# Fitting a helical minibinder to an archaeal PUA domain-containing protein

The surface this binder covers is a hydrophobic patch of strands and loops, bordered by several arginines. It belongs to an archaeal PUA domain-containing protein, and the 93-residue minibinder lays two helices across it. Every structure and effect described here comes from computational prediction, and none is measured.

Target sequence: MQEPTPKELIRLRAVADYLFDRGVGSRLFPEGVRIIKTRGRIRQVWLGDKILCTIRASDGFIVLNRRGAELLHAALRPPRLRVMVSEEAAPFVATGKTVFAKHVISADPEIRPAEEVLVVDPGDRLLASGRALLSGEEMMAFKTGVAVVVRRGTGGA

Starting binder sequence: MSEKERAMILRSIGMAIEMMLEDIEDFEDFETYYEVAAMLVEDAPVFDEEMYEIVKAMLKELGEYENSEDPRIRDTVRELIRVVDERYKKSQQ

Here is the predicted structure of the unmutated complex.
Amino acid sequence: MQEPTPKELIRLRAVADYLFDRGVGSRLFPEGVRIIKTRGRIRQVWLGDKILCTIRASDGFIVLNRRGAELLHAALRPPRLRVMVSEEAAPFVATGKTVFAKHVISADPEIRPAEEVLVVDPGDRLLASGRALLSGEEMMAFKTGVAVVVRRGTGGA
Amino acid sequence: MSEKERAMILRSIGMAIEMMLEDIEDFEDFETYYEVAAMLVEDAPVFDEEMYEIVKAMLKELGEYENSEDPRIRDTVRELIRVVDERYKKSQQ
């Protein structure tokens, strides 16, 4: 595990700004982050003893781990990138279960399919993170289908 | 089933398959997307010949791993192909 160069840190932050929102990069990747490389590419970003994210080898997409999702959640004001599920669904989502459209009570309408999103309860408490399969509008309109594929290890239970 | 719902189901299946390809080297995530793809196929209200042919085309690149040296990848890819074929066979009854 090593310190990123200044250029590497700038690039990590720029990717986060592009993927999530302007100004998020410094919030997600503060000073003091450490990196793990595989074959010369950054593959993991850490803060202290907690992994923030992995970086997908094929395209550089940021795949959030729980701590990274917590930092993103704190950096973004509701409803940005939030998929809110019912109180009844919340415990299952927190264990890493798939979010179905029928369980969504509200969603950020600007969410597009394939985006990394934050799954929250009605009080905006972070339950998990994952990939949207539906847009925010589709999550609200359809009574069937998968809204978010939750990644294991992102839950708060 | 509406035309919008049909399009959404097909797109969701295609996205799950593409996500399997993106995570081919991360089996836990690969397997998670397989589970979603299989569930979407099995639970589709309608799975007619047109949908079947579209999903088979979506599987073309993933099918290149049908004889992968990694038995976990190989077995998962073969299982998804089987799920799709069986869902279509069931729809013809």
């Amino acid at each position: 595990m090593q310190e990123p160069t200044p250029k590497e840190l700038i690039r990590l932050r720029a990717v986060a700004d592009y993927l999530f929102d302007r100004g998020v990069g410094s919030r997600l990747f503060p000073e003091g982050v450490r990196i793990i490389k595989t074959r010369g590419r950054i593959r993991q970003v850490w803060l202290g003893d907690k992994i923030l994210c992995t970086i997908r080898a094929s395209d550089g997409f940021i795949v959030l781990n729980r701590r990274g999702a917590e930092l993103l959640h704190a950096a973004l004001r509701p409803p940005r990138l939030r998929v809110m599920v019912s109180e009844e669904a919340a415990p299952f989502v927190a264990t890493g279960k798939t979010v179905f459209a029928k369980h969504v009570i509200s969603a950020d309408p600007e969410i597009r399919p394939a985006e990394e999103v934050l799954v929250v309860d009605p009080g905006d408490r972070l339950l998990a993170s994952g990939r949207a399969l539906l847009s925010g509008e589709e999550m609200m309109a359809f009574k069937t289908g998968v809204a978010v594929v939750v990644r294991r290890g992102t839950g708060g239970a | 089933m509406s035309e919008k719902e049909r399009a959404m189901i097909l797109r969701s299946i295609g996205m799950a398959i593409e996500m399997m390809l993106e995570d081919i080297e991360d089996f836990e995530d690969f397997e998670t997307y397989y589970e979603v793809a299989a569930m979407l196929v099995e639970d589709a209200p309608v799975f007619d010949e047109e949908m079947y042919e579209i999903v088979k085309a979506m599987l073309k690149e993933l099918g290149e791993y049908e004889n992968s040296e990694d038995p976990r990848i190989r077995d998962t890819v073969r299982e998804l192909i089987r799920v799709v074929d069986e869902r279509y066979k069931k729809s013809q009854q």

At the start, Met8, Met15 and Met19 on the binder's first helix cover target residues including Ala114, Leu133, Leu134 and Phe142. From the second helix, Tyr33, Val36, Met39 and Leu40 reach the target's Phe100, Val146 and Val149. Around this core, binder glutamates pair with target Arg56, Arg131 and Arg152.

## Met15Phe and Glu35Asp

What happens when the first helix takes Met15Phe and the second takes Glu35Asp?

The result is a large predicted loss against the starting design, which serves as the template until something improves on it. Binder Met15 rests on target Pro113, Ala114 and Leu133. Phenylalanine trades Pro113 for Arg131, while binder Met19 loses both Arg131 and Leu133, suggesting that the rigid ring crowds its neighbour. The shorter Asp35 also drops the salt bridge to target Arg152. Either swap could be responsible.

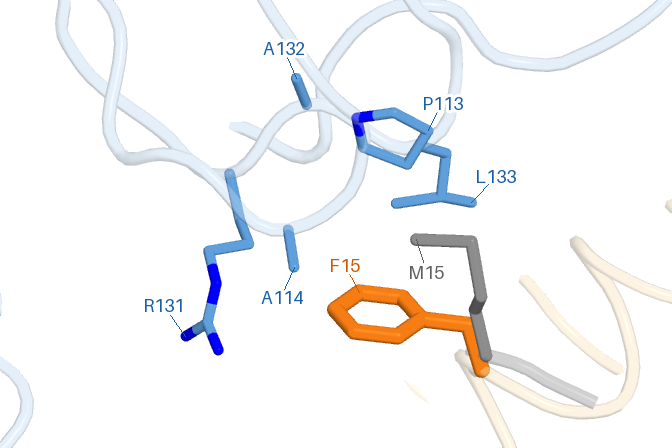
Met15Phe beside target Pro113, Ala114, Arg131 and Leu133, with the old side chain gray, the new one orange and the target's residues blue. Throughout, dashed lines are the polar contacts of just the one model drawn; the text counts only contacts that most of the models share.

## Arg11Ala and Glu28Met

How does the binder fare with two charges removed by Arg11Ala and Glu28Met?

This design is expected to reduce affinity sharply. In the template, binder Arg11 pairs with target Glu138, and binder Glu28 with target Arg152. Neither replacement can form a salt bridge, which may account for the loss, but the variant cannot be placed reliably enough to describe its contacts.

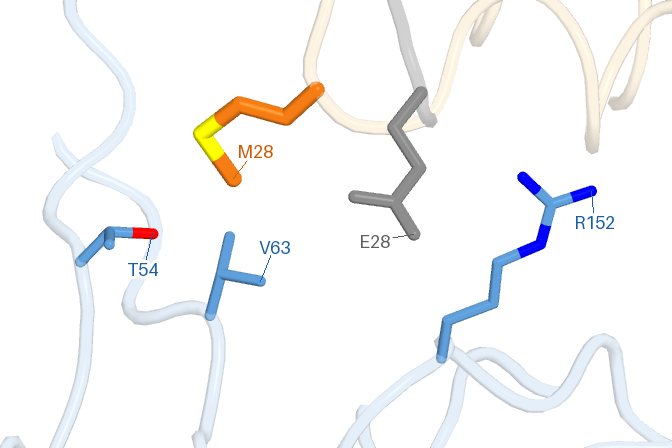
Glu28Met near target Thr54, Val63 and Arg152, with the variant laid onto the template's pose.

## Glu22Lys and Asp29Glu

What follows from reversing a charge with Glu22Lys and lengthening an acid with Asp29Glu?

A large predicted loss follows. Binder Glu22 bridges target Arg56 and Arg131, although it sits close to the negative Asp59. Lysine pairs with Asp59 and makes a backbone hydrogen bond to target Ser58, but it forfeits both arginine bridges and brings a positive charge beside Arg56. Binder Glu29 gains a salt bridge to target Arg151. The new pairings apparently fail to make up for the old ones, though the two swaps are not separated.

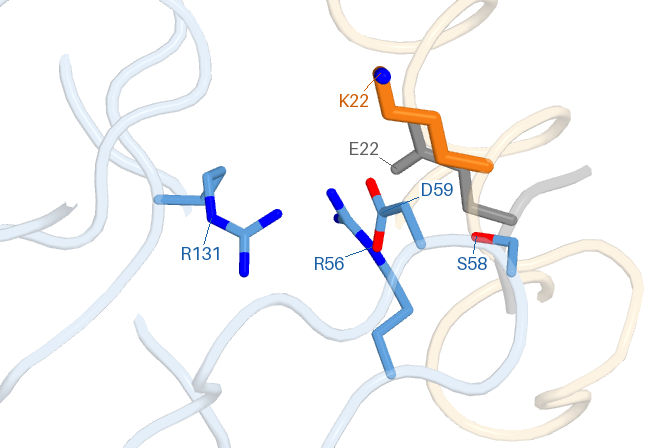
Glu22Lys among target Arg56, Ser58, Asp59 and Arg131.

## Met19Trp

Does Met19Trp, on its own, make a difference?

Predicted affinity is essentially unchanged, and the template keeps methionine. Tryptophan lies against the same target residues, Ala114, Arg131 and Leu133, so the larger side chain finds no new partner in this setting.

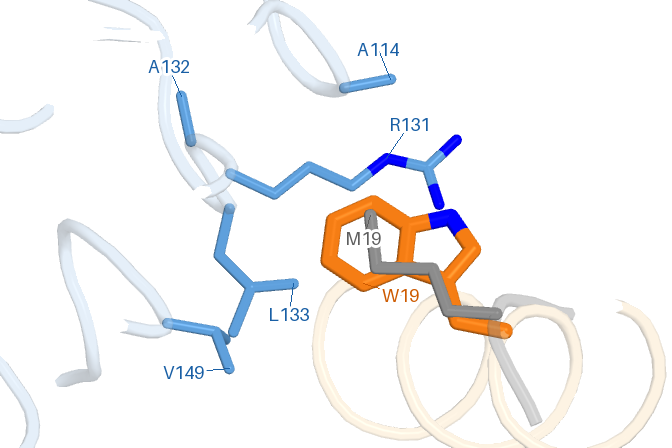
Met19Trp with target Ala114, Arg131, Leu133 and Val149.

## Tyr33Asp

What does Tyr33Asp do on the second helix?

It brings a predicted gain, and this design becomes the template. Binder Tyr33 leans on target Val149, whereas aspartate forms a salt bridge with target Arg151. Binder Asp23 now pairs with that arginine too, and Met19 picks up Val149 while leaving Leu133. A likely reading is that this position at the patch's edge is better spent on a nearby positive charge than on hydrophobic packing.

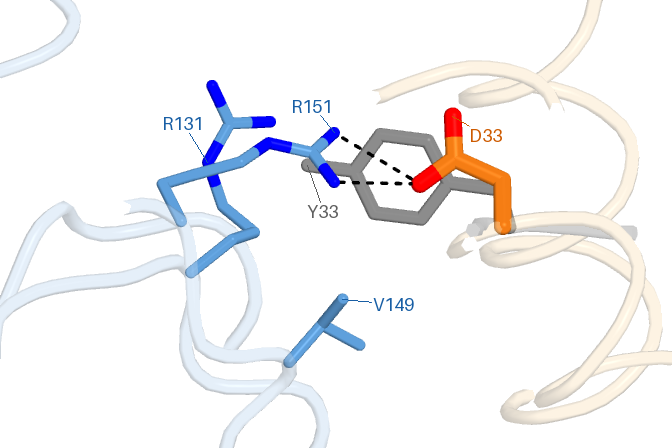
Tyr33Asp near target Arg131, Val149 and Arg151.

## Ser12Asp

How is another aspartate received, this time through Ser12Asp?

The swap is expected to reduce affinity greatly. Binder Ser12 only grazes target Leu133 and Leu134, and aspartate adds just a faint contact with Gly145. Binder Met8 loses its packing on Leu134, and Arg11 its hydrogen bond to the Leu133 backbone. Unlike Asp33, this acid has no positive partner, so it probably pays for shedding water beside hydrophobic residues and gets nothing back.

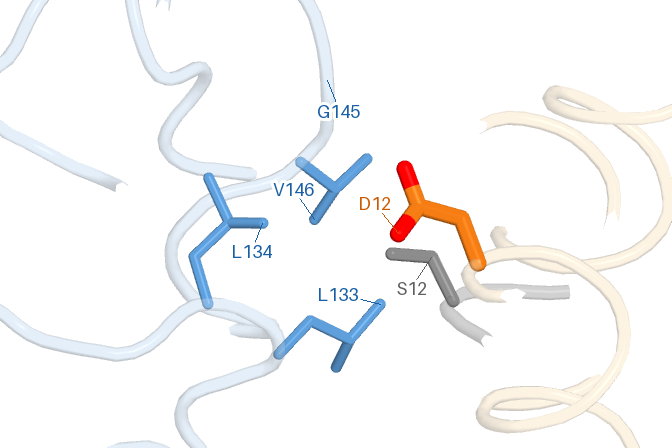
Ser12Asp beside target Leu133, Leu134, Gly145 and Val146.

## Glu22Val

What if Glu22Val puts a small, branched side chain on the first helix?

The predicted loss is large. Valine still touches target Arg56, but the salt bridges to Arg56 and Arg131 disappear. The missing charge may matter, and so may valine's shape, since a side chain that branches next to the backbone has little reach and suits helices poorly.

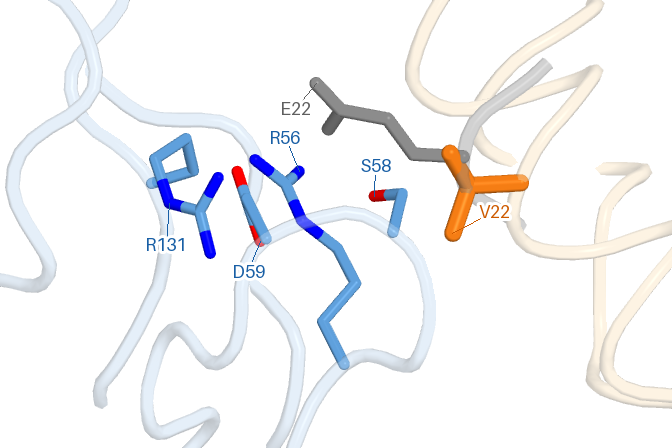
Glu22Val facing target Arg56, Ser58, Asp59 and Arg131.

## Met19Leu and Asp33Asn

How do two conservative swaps, Met19Leu and Asp33Asn, perform together?

They are expected to reduce affinity substantially. Binder Leu19 retains methionine's contacts with target Arg131 and Val149. Asn33, similar in size to aspartate but neutral, loses the salt bridge to target Arg151 and merely brushes Val149. That lost charge is the more visible explanation, although leucine may contribute.

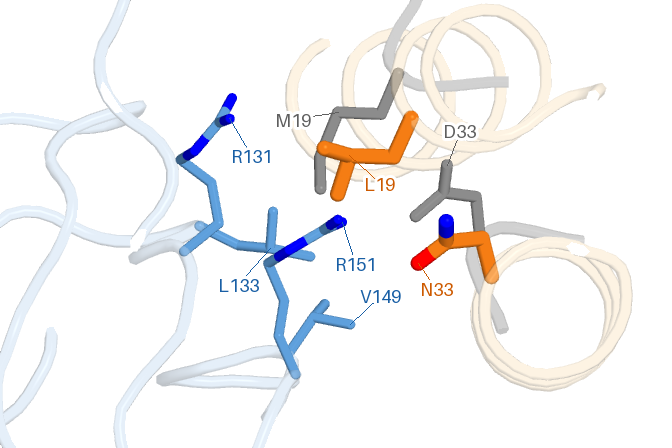
Met19Leu and Asp33Asn with target Arg131, Leu133, Val149 and Arg151.

## Ala16Leu and Met19Trp

What happens when Met19Trp returns with Ala16Leu, one helical turn away?

The pair is expected to enhance affinity, and both swaps join Asp33 in the template. Binder Ala16 has no lasting target contact, whereas leucine reaches Leu133. Met19 touches target Arg131 and Val149, and tryptophan extends that coverage to Ala114, Ala132 and Leu133. Binder Ser12 also settles against Leu133, and Glu25 pairs with target Arg39.

Fuller packing around Leu133 plausibly explains the gain. Because tryptophan alone is neutral in the starting design, the benefit may come from Leu16, or from tryptophan in the company of Leu16 or Asp33.

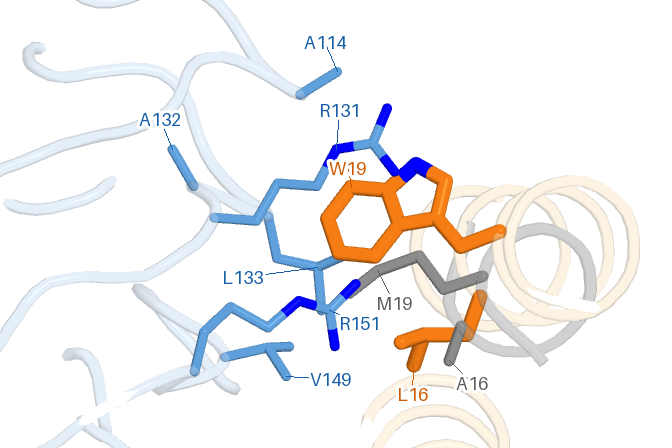
Ala16Leu and Met19Trp over target Ala114, Arg131, Ala132, Leu133 and Val149.

## Glu5Gln and Met39Ser

What is the effect of Glu5Gln combined with Met39Ser?

There is little predicted change, and the template stands. Binder position 5 only skims target Thr144 with either side chain. Ser39 gives up methionine's contact with target Phe100, which suggests that this contact carries little of the interface.

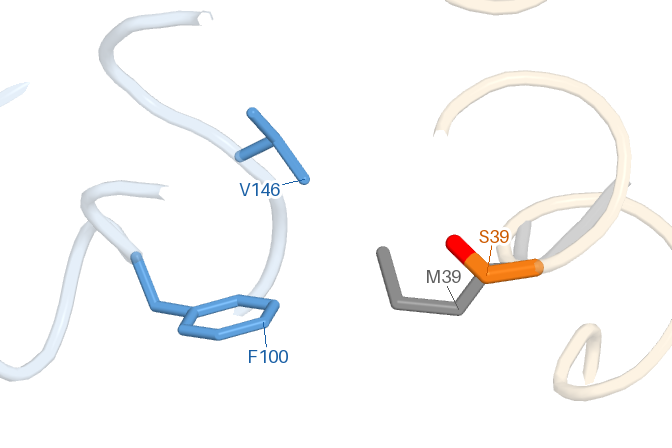
Met39Ser near target Phe100 and Val146.

## Glu22Leu

How does Glu22Leu compare with the template's glutamate?

Expected affinity stays about level, so glutamate remains. Leucine loses the salt bridges to target Arg56 and Arg131, but it packs against Arg56, keeps the backbone hydrogen bond to Ser58 and removes the like charge beside Asp59. The bridges therefore seem replaceable here. Leucine's longer reach and better fit in helices may distinguish it from valine, though the two are tested on different templates.

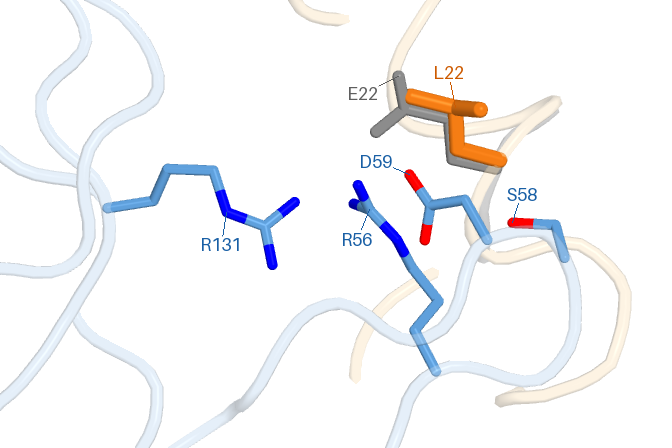
Glu22Leu alongside target Arg56, Ser58, Asp59 and Arg131.

## Glu28Lys and Leu40Phe

What comes of placing Glu28Lys and Leu40Phe on the second helix?

The design shows a large predicted loss. Both positions actually gain contacts: binder Lys28 hydrogen-bonds to target Thr54, and Phe40 presses on target Leu133, Gly145 and Val146, where leucine makes only light contact. Meanwhile binder Glu25 loses target Arg39 and Ala57. The ring may shift the binder, or lysine may be unwelcome near the target's arginines, but the contacts do not settle which.

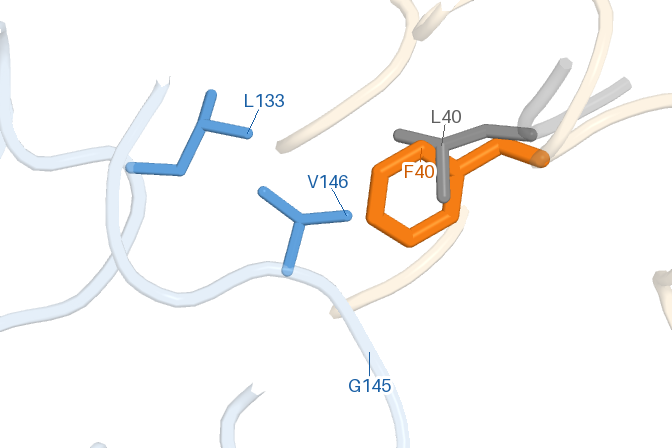
Leu40Phe against target Leu133, Gly145 and Val146.

## Met15His and Glu22Asp

Where do Met15His and Glu22Asp leave the design?

They leave predicted affinity roughly where it is, and neither is kept. Binder His15 holds on to target Leu133 while losing Pro113 and Ala114. Asp22 keeps the bridge to target Arg131 and the backbone bond to Ser58, but loses Arg56. The surviving contacts may be enough with Leu16 and Trp19 covering the core.

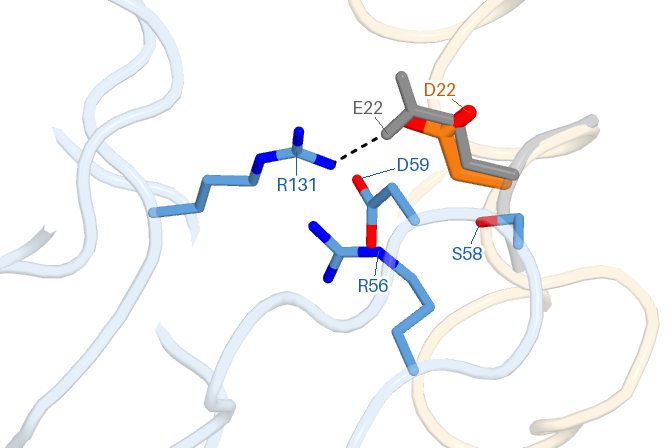
Glu22Asp near target Arg56, Ser58, Asp59 and Arg131.

## Glu28Trp and Leu40Ala

What if Glu28Trp adds bulk while Leu40Ala removes it?

No appreciable change is predicted, and the template is retained. Binder Glu28 has only a glancing contact with target Arg152, as Leu40 does with target Leu133 and Val146. Neither replacement touches the target consistently, so both original side chains appear dispensable in this template.

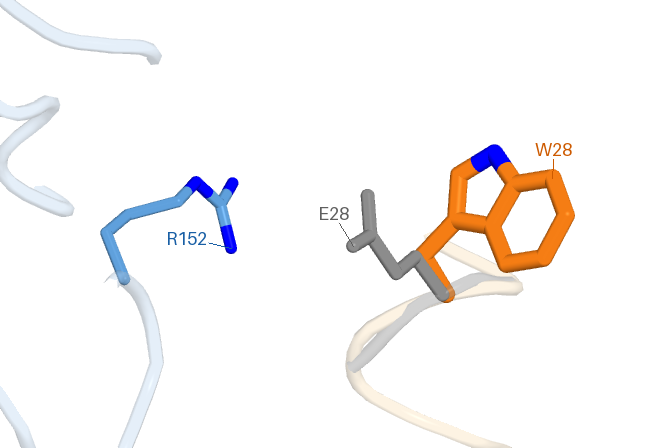
Glu28Trp near target Arg152.

## Leu16Ser and Asp33Ser

How does the binder respond to two serines, Leu16Ser and Asp33Ser?

This design is expected to reduce affinity markedly. Binder Ser16 scarcely reaches target Leu133, and Ser33 loses the salt bridge to target Arg151. New bridges from binder Glu25 to target Arg43 and from binder Asp29 to Arg151 apparently do not compensate. The result fits a role for both Leu16 and Asp33 without separating them.

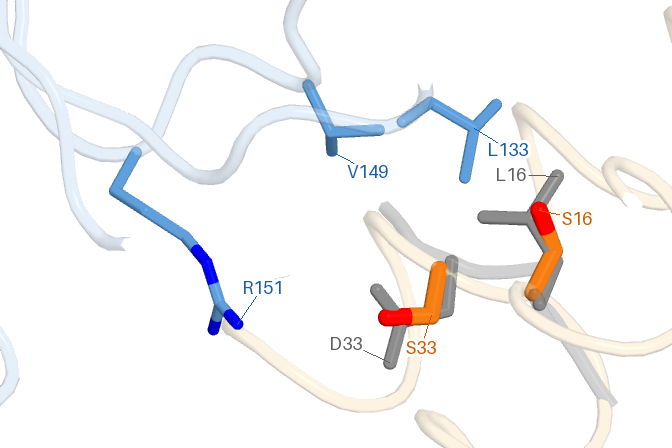
Leu16Ser and Asp33Ser with target Leu133, Val149 and Arg151.

## Ala16Leu, Met19Trp and Tyr33Asp together

Which design comes out best overall?

It is the template carrying Ala16Leu, Met19Trp and Tyr33Asp, with a large predicted gain over the start and a confidently modelled interface.

Final binder sequence: MSEKERAMILRSIGMLIEWMLEDIEDFEDFETDYEVAAMLVEDAPVFDEEMYEIVKAMLKELGEYENSEDPRIRDTVRELIRVVDERYKKSQQ

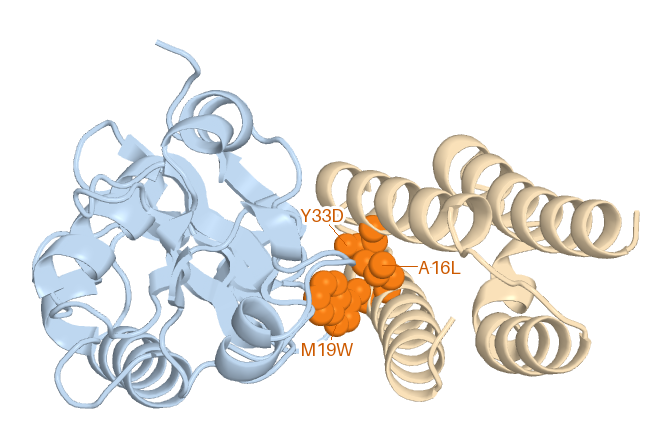
The final complex, with the target pale blue, the binder pale orange and the side chains from Ala16Leu, Met19Trp and Tyr33Asp as orange spheres.

## What does this target want from a binder?

The predictions favor a hydrophobic first-helix face centred on target Leu133. Binder Leu16 and Trp19 work well together there, alongside Met15, with Met8 covering target Leu134 and Phe142 and Val36 covering target Val146 and Val149. Position 12 does better with small, neutral serine than with aspartate.

At the rim, they favor acids facing arginines, most clearly binder Asp33 against target Arg151. Binder Asp23, Glu25, Asp26 and Asp29 add further modelled bridges, and Arg11 pairs with target Glu138. Position 22 accepts glutamate or leucine, and aspartate at least alongside His15. Positions 5, 28, 39 and 40 tolerate some paired swaps.

The predictions argue against an unpaired acid at position 12 and valine at 22. On the less direct evidence of paired swaps, they also disfavor lysine at 22 or 28, phenylalanine at 15 or 40, and removing the charge at 11 or 33.